The target was a thioredoxin-dependent peroxiredoxin from Archaea.

Target sequence: MGDGASIGVGSPAPDFTAESTQGRIRLSNYKGKSVVLYFYVKDMTPGCTVQSIGIKDSMERIRALGAEVIGISSDDLESHKRFAAKYGLNFPLVSDADNSISKAYGVFNEEKGRARRVTFIIDRDGVIRHIMNRVDVKSHADDVIDMLKKLQ

Starting minibinder: GKKDPKAAAILMDEIMKLIDYGIKKAKTLSPDEKEKLVQAIFDLSVMYLVAAGPSKALADKEKKFNKKMADFEKIDLPENMIKNLNELKKILQQ

Computed backbone of the complex, before any changes:
């Protein structure tokens, strides 16, 4: 364990500090809570909007399971603010404009220049406990809740 | 965003009415009017997807939507609008 090239279940979640719709955040400041970190492709697109509204409507249940949510895409902060305002998104959207975070998590799609739709569940110690590589946007929030329950 | 099958059925009927309107008026709608119509269809379709969730209860209505949408996409729409409409169709087919 020393090459740091692989990201998987059991690996430390790569730390980052980034601008978000709720101010600057650092992932390592979330230790003590689980984190649902979901990468999405682009603000205001149909799939990403359905996914994000599902999370918004489930935030009370997610927090009751000891977790917080961070959404992340390469859109700039102003785009994120418009997206959050339009749909009442009640969790931070991180701007990964240089794609450094999506690359660190191994989810950057070089061909499209954007992150793939992947969700990480990170435990209270900052360790990746689950990776959702195949996301159904219509059920994503329920799938997250089911996994959080299993990881209790 | 709670699943609400009654609201989903109403939303799909509204969406199809907007699509029918766009097809009927295709020759007279300005580019700006087309953009507003597509945005309304997009917004209602997102609301539909949230209200219906993964349910297949409205599959017959979704088939009608898909047939109407194929005609609607022929009304000389910008590429970015067609892209978004095609993504909506893809999500419905899942």
């Amino acid at each position: 364990m020393g090459d740091g090239a692989s990201i998987g279940v059991g690996s430390p979640a790569p730390d980052f500090t980034a601008e978000s719709t709720q101010g600057r955040i650092r992932l390592s400041n979330y230790k003590g809570k689980s984190v649902v970190l979901y990468f999405y492709v682009k603000d205001m697109t149909p799939g990403c909007t359905v996914q994000s509204i599902g999370i918004k409507d489930s935030m009370e249940r997610i927090r009751a399971l000891g977790a917080e949510v961070i959404g992340i895409s390469s859109d700039d902060l102003e785009s994120h603010k418009r997206f959050a305002a339009k749909y009442g998104l009640n969790f931070p959207l991180v701007s990964d404009a240089d794609n450094s975070i999506s690359k660190a998590y191994g989810v950057f799609n070089e061909e499209k220049g954007r992150a793939r739709r992947v969700t990480f569940i990170i435990d209270r110690d900052g360790v990746i406990r689950h990776i959702m590589n195949r996301v159904d946007v219509k059920s994503h929030a329920d799938d997250v809740i089911d996994m959080l329950k299993k990881l209790q | 965003g709670k699943k609400d099958p009654k609201a989903a059925a109403i939303l799909m009927d509204e969406i199809m009415k907007l699509i029918d309107y766009g097809i009927k008026k295709a020759k007279t709608l300005s580019p700006d009017e087309k953009e507003k119509l597509v945005q309304a269809i997009f917004d209602l379709s997102v609301m539909y997807l949230v209200a219906a969730g993964p349910s297949k209860a409205l599959a017959d209505k979704e088939k009608k939507f898909n047939k109407k949408m194929a005609d609607f996409e022929k009304i000389d729409l910008p590429e970015n609008m067609i892209k978004n409409l095609n993504e909506l169709k893809k999500i419905l087919q899942q």

All structures and effects on binding described here were predicted by a computational model, and none was measured.

## Mutant 1

Given Val50 to Ala and Asp60 to Glu in the binder, the model expected diminished binding. The binder's Val50, in helix 2, had rested against the target's Val50 and Ile53, and the shorter alanine held neither, probably leaving that hydrophobic patch less covered. Position 60 made no steady contact either way. The binder's Lys3 also lost its salt bridge to target Asp142. The starting design remained the current lead.

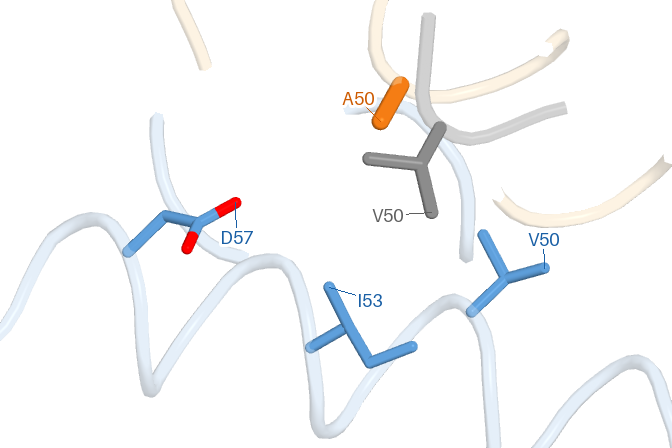
Binder Val50 to Ala beside target Val50, Ile53 and Asp57, with the old side chain gray, the new one orange and the target's residues blue. Each close-up shows one of several predicted models, with close polar atoms joined by dashes; a bond that most other predictions lack is treated as absent in the text.

## Mutant 2

After Met47 to His and Pro54 to Lys, the predicted affinity was higher. In helix 2, histidine settled against target Ile53, where methionine had found no steady partner. In the following loop, lysine kept proline's contact with target Ser139 and added a salt bridge to target Asp136. The binder's Asp43 also gained a hydrogen bond to target Tyr87, and its Val46 reached target Val50. Either substitution could have helped, and both entered the current lead.

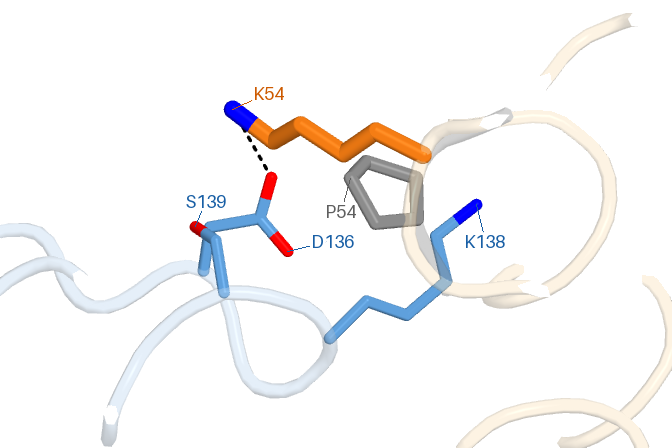
Binder Pro54 to Lys, with target Asp136, Lys138 and Ser139.

## Mutant 3

Under Lys3 to Asn and Gln94 to Met, modelled binding was impaired. Near the binder's N terminus, neutral asparagine gave up lysine's salt bridge to target Asp142. At the C terminus, glutamine had grazed target Lys138, whereas methionine lay against target Asp136. A nonpolar side chain beside a carboxylate was probably poor compensation for a charge pair, and the mutant was dropped.

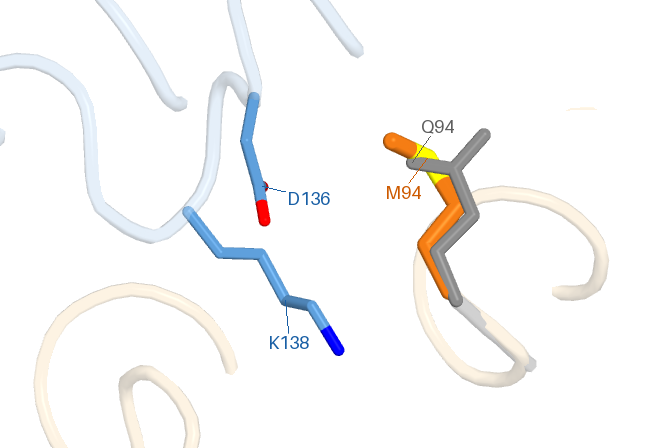
Binder Gln94 to Met, with target Asp136 and Lys138.

## Mutant 4

Lys64 to Glu and Leu92 to Val left the design a much stronger binder in the prediction. Position 64, in helix 3, had no steady target contact before or after, and position 92, in helix 4, only brushed target Lys138 with either side chain. The contacts did not explain this gain. Both substitutions were carried forward.

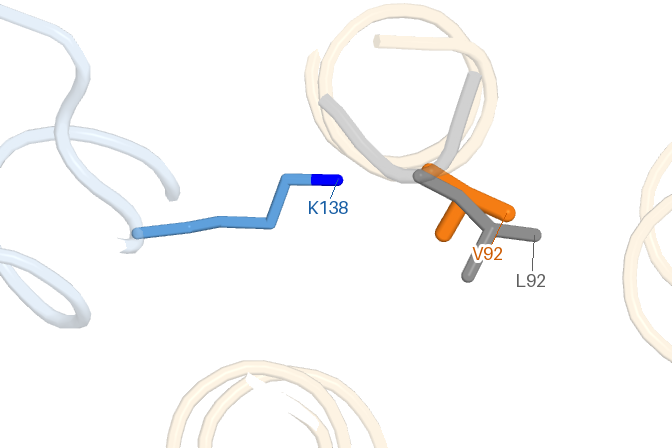
Binder Leu92 to Val, with target Lys138.

## Mutant 5

When Lys2 to Arg and Val46 to Ser were compared with the current lead, the predicted advantage went to the lead. Position 2 merely traded a glancing contact with target Asp57 for one with target Arg61. In helix 2, Val46 had sat against target Thr49 and Val50, while serine only skimmed these and Ile53. A small polar group likely suited that surface less well, although the binder's Val50 gained contact with target Gly54.

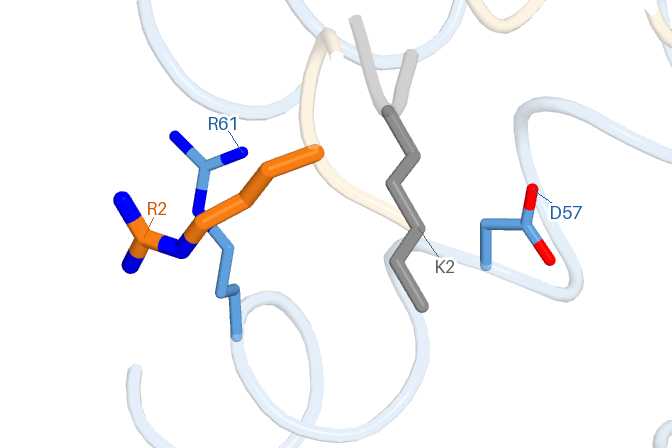
Binder Lys2 to Arg, with target Asp57 and Arg61.

## Mutant 6

Given Met16 to Leu, Gln39 to Asp and Leu49 to Ile, the model expected improved binding. Position 16 stayed off the interface, position 39 lost faint contacts with target Lys86 and Tyr87, and the binder's Lys54 left target Ser139. In helix 2, isoleucine kept leucine's contact with target Val50 and also met target Lys138. Its branched shape may have fitted better there, but that substitution was never tested alone. All three joined the current lead.

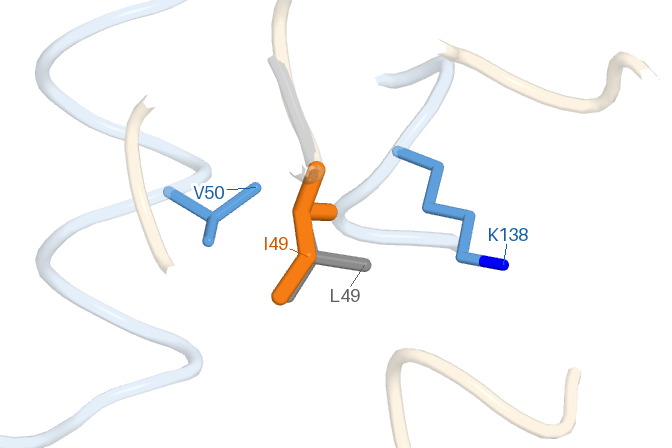
Binder Leu49 to Ile, with target Val50 and Lys138.

## Mutant 7

After Glu87 to Gln and Gln94 to Arg, the computed affinity was lower. The binder's Glu87, in helix 4, had lain against target Pro46 and hydrogen-bonded to the backbone of target Gly47. Glutamine kept only the proline contact, suggesting that a carboxylate was the better partner for this backbone at the start of a target helix. Position 94 bonded to target Lys138 through its own backbone with either residue. Neither substitution was kept.

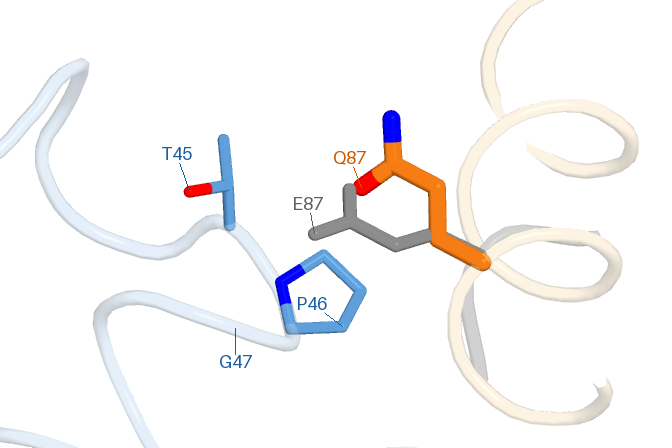
Binder Glu87 to Gln, with target Thr45, Pro46 and Gly47.

## Mutant 8

Predicted binding under Asp43 to Gln, His47 to Glu and Glu87 to Asp was severely impaired. Position 43 lost its salt bridge to target Lys86 and its hydrogen bond to target Tyr87, while position 47 let go of target Ile53 and Tyr87. The binder's Asp87 still touched target Pro46 but missed the Gly47 backbone, presumably because it was too short. A new salt bridge from binder Asp39 to target Lys86 did not offset these losses, and the current lead stood.

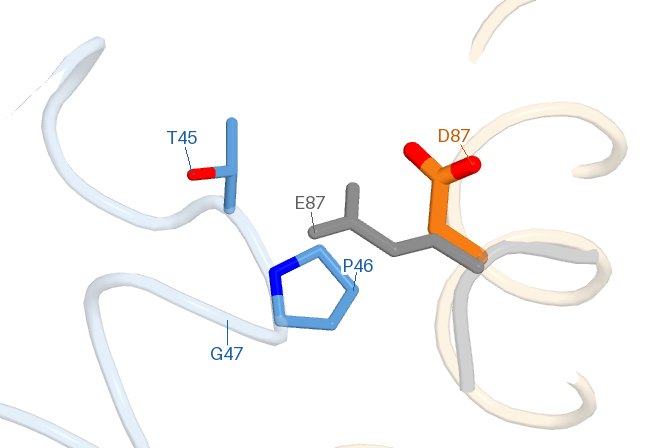
Binder Glu87 to Asp, with target Thr45, Pro46 and Gly47.

## Mutant 9

Glu14 to Asn and Ile49 to Phe made for a weaker binder in the model. Position 14 had no steady target contact in either form. Phenylalanine met target Val50 and Lys138 as isoleucine had, and the binder's Lys54 regained target Ser139. However, the hydrogen bonds from binder Glu87 to target Gly47 and from binder Gln94 to target Lys138 disappeared. The bulky ring may have nudged helix 4 out of position. The mutant was set aside.

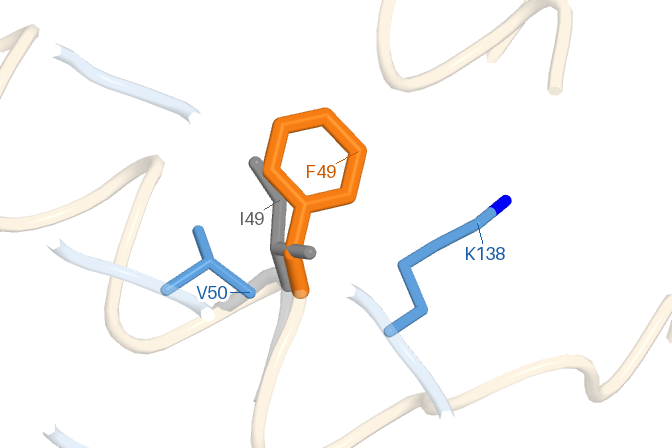
Binder Ile49 to Phe, with target Val50 and Lys138.

## Mutant 10

Between the current lead and a mutant carrying Ile49 to Pro and Lys54 to Ala, the prediction favored the lead by a wide margin. Proline lost target Val50 and Lys138, and alanine could not form the salt bridge to target Asp136. The target's Val50 now met binder Ile91 and no longer binder Val50. Proline lacks the backbone hydrogen that a helix needs, so it may also have distorted helix 2.

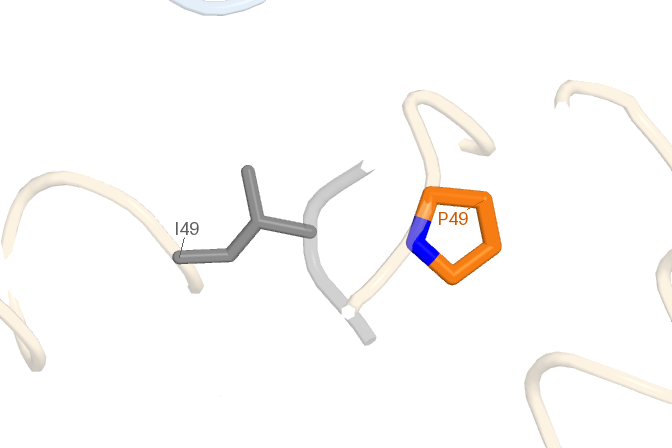
Binder Ile49 to Pro, with the old binder laid onto the new pose and no target residue near enough to draw.

## Mutant 11

Given Gly1 to Tyr and Phe42 to Arg, the model expected binding to decline. Tyrosine gained contact with target Asp57 at the binder's previously loose tip. In helix 2, Phe42 had covered target Thr45 and Pro46. Arginine instead hydrogen-bonded to target Tyr87 and the Met44 backbone, but brought positive charge close to target Lys86. Repulsion and lost packing plausibly outweighed those bonds, and binder His47 also left target Ile53. The current lead was retained.

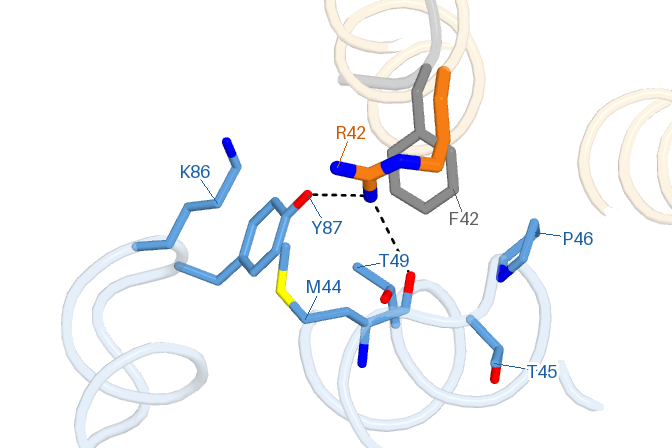
Binder Phe42 to Arg, with target Met44, Thr45, Pro46, Thr49, Lys86 and Tyr87.

## Mutant 12

After His47 to Glu and Lys54 to Asp, the predicted affinity fell. Glutamate again failed to hold target Ile53 and Tyr87, which seemed to suit a ring better. Aspartate lost the salt bridge to target Asp136, whose charge it shared. The binder's Val46 and Val50 also shed hydrophobic contacts, and its Ile91 lost a backbone hydrogen bond to target Lys138. Both substitutions were discarded.

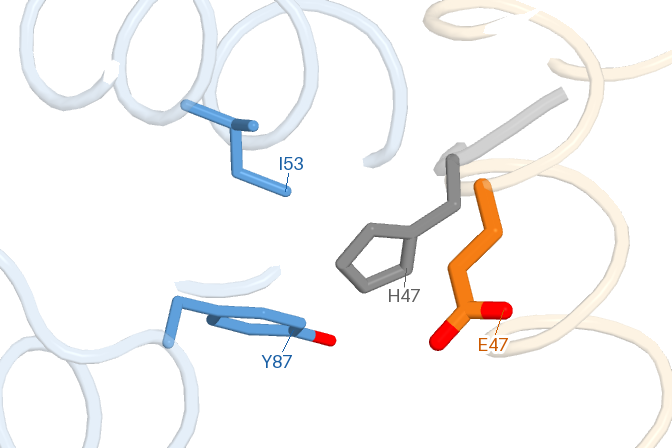
Binder His47 to Glu, with target Ile53 and Tyr87.

## Mutant 13

Under Ile49 to Tyr, Glu87 to Ile and Gln94 to Arg, modelled binding was greatly impaired. The model could not place this binder reliably, so its contacts could not be read. Tyrosine added bulk where isoleucine had met target Val50 and Lys138, and an isoleucine side chain at 87 could not hydrogen-bond to target Gly47. Either might have contributed, and the mutant went no further.

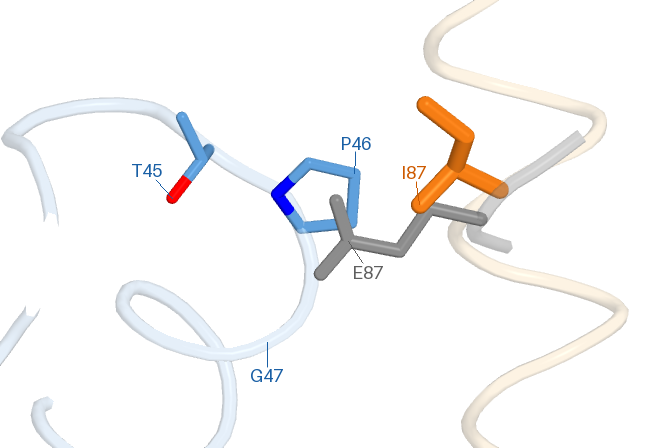
Binder Glu87 to Ile, with target Thr45, Pro46 and Gly47.

## Mutant 14

Phe42 to Tyr, His47 to Phe and Gly53 to Asn left the design a weaker predicted binder. Tyrosine stayed on target Pro46 and added hydrogen bonds to target Thr49 and the backbone of Met44 and Thr45, while phenylalanine preserved histidine's contacts. Asparagine lost glycine's slight touch on target Lys138, the neighboring binder Lys54 lost its bridge to target Asp136, and binder Val46 left target Ile53. The loop may have needed glycine's flexibility. The current lead was unchanged.

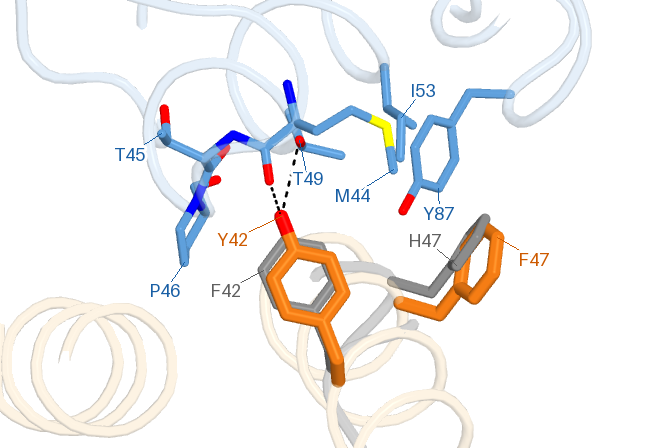
Binder Phe42 to Tyr and His47 to Phe, with target Met44, Thr45, Pro46, Thr49, Ile53 and Tyr87.

## Mutant 15

Against Gly53 to Ser and Val92 to Thr, the current lead held the predicted advantage. Threonine grazed target Lys138 just as valine had, while serine made no steady contact. Binder His47 slipped off target Ile53, and the bridge from binder Lys54 to target Asp136 vanished again. Its loss with both replacements of Gly53 suggested that glycine helped aim the lysine.

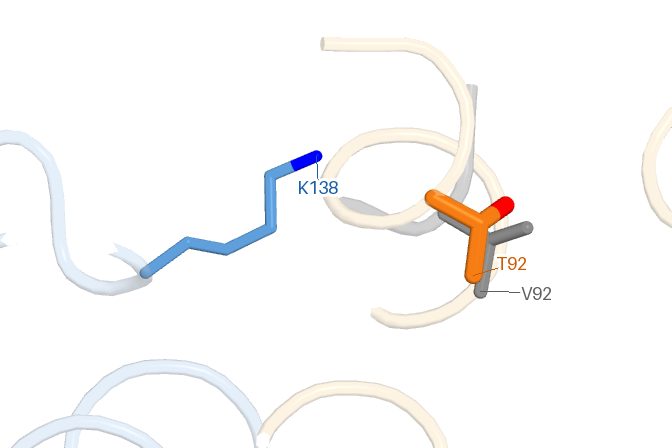
Binder Val92 to Thr, with target Lys138.

## What the predictions favored

The best design was mutant 6, which had a confidently modelled interface and was predicted to bind far better than the start. It carried Met16 to Leu, Gln39 to Asp, Met47 to His, Leu49 to Ile, Pro54 to Lys, Lys64 to Glu and Leu92 to Val.

Final sequence: GKKDPKAAAILMDEILKLIDYGIKKAKTLSPDEKEKLVDAIFDLSVHYIVAAGKSKALADKEKEFNKKMADFEKIDLPENMIKNLNELKKIVQQ

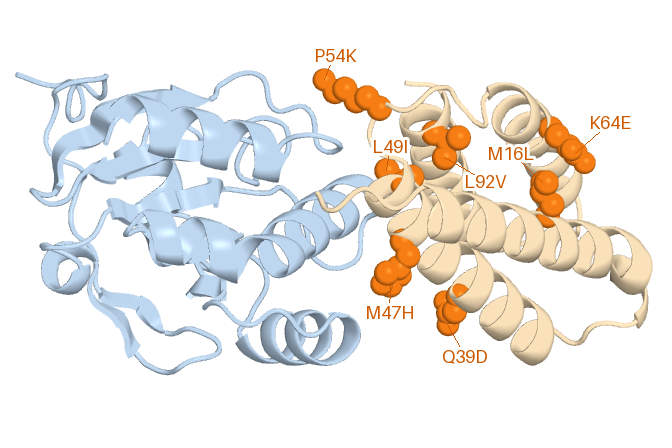
The final complex, with the target pale blue, the binder pale orange and side chains that differ from the start as orange spheres.

Because substitutions always came in groups, the preferences at single positions remained inferences. The predictions favored a hydrophobic face on helix 2, with binder Val46, Ile49 and Val50 covering target Val50 and Ile53, and a ring such as His47 against target Ile53 and Tyr87. Target Pro46 was enclosed by binder Phe42, Asn84, Glu87, Leu88 and Ile91.

Around this core, the model favored Asp43 facing target Lys86 and Tyr87, the length and charge of Glu87 at the target's Gly47 backbone, and Lys54, preceded by glycine, facing target Asp136. The backbones of binder Ile91 and Gln94 held target Lys138. The predictions argued against smaller side chains at binder positions 46 and 50, proline or aromatic bulk at 49, positive charge at 42, and negative charge at 47 or 54.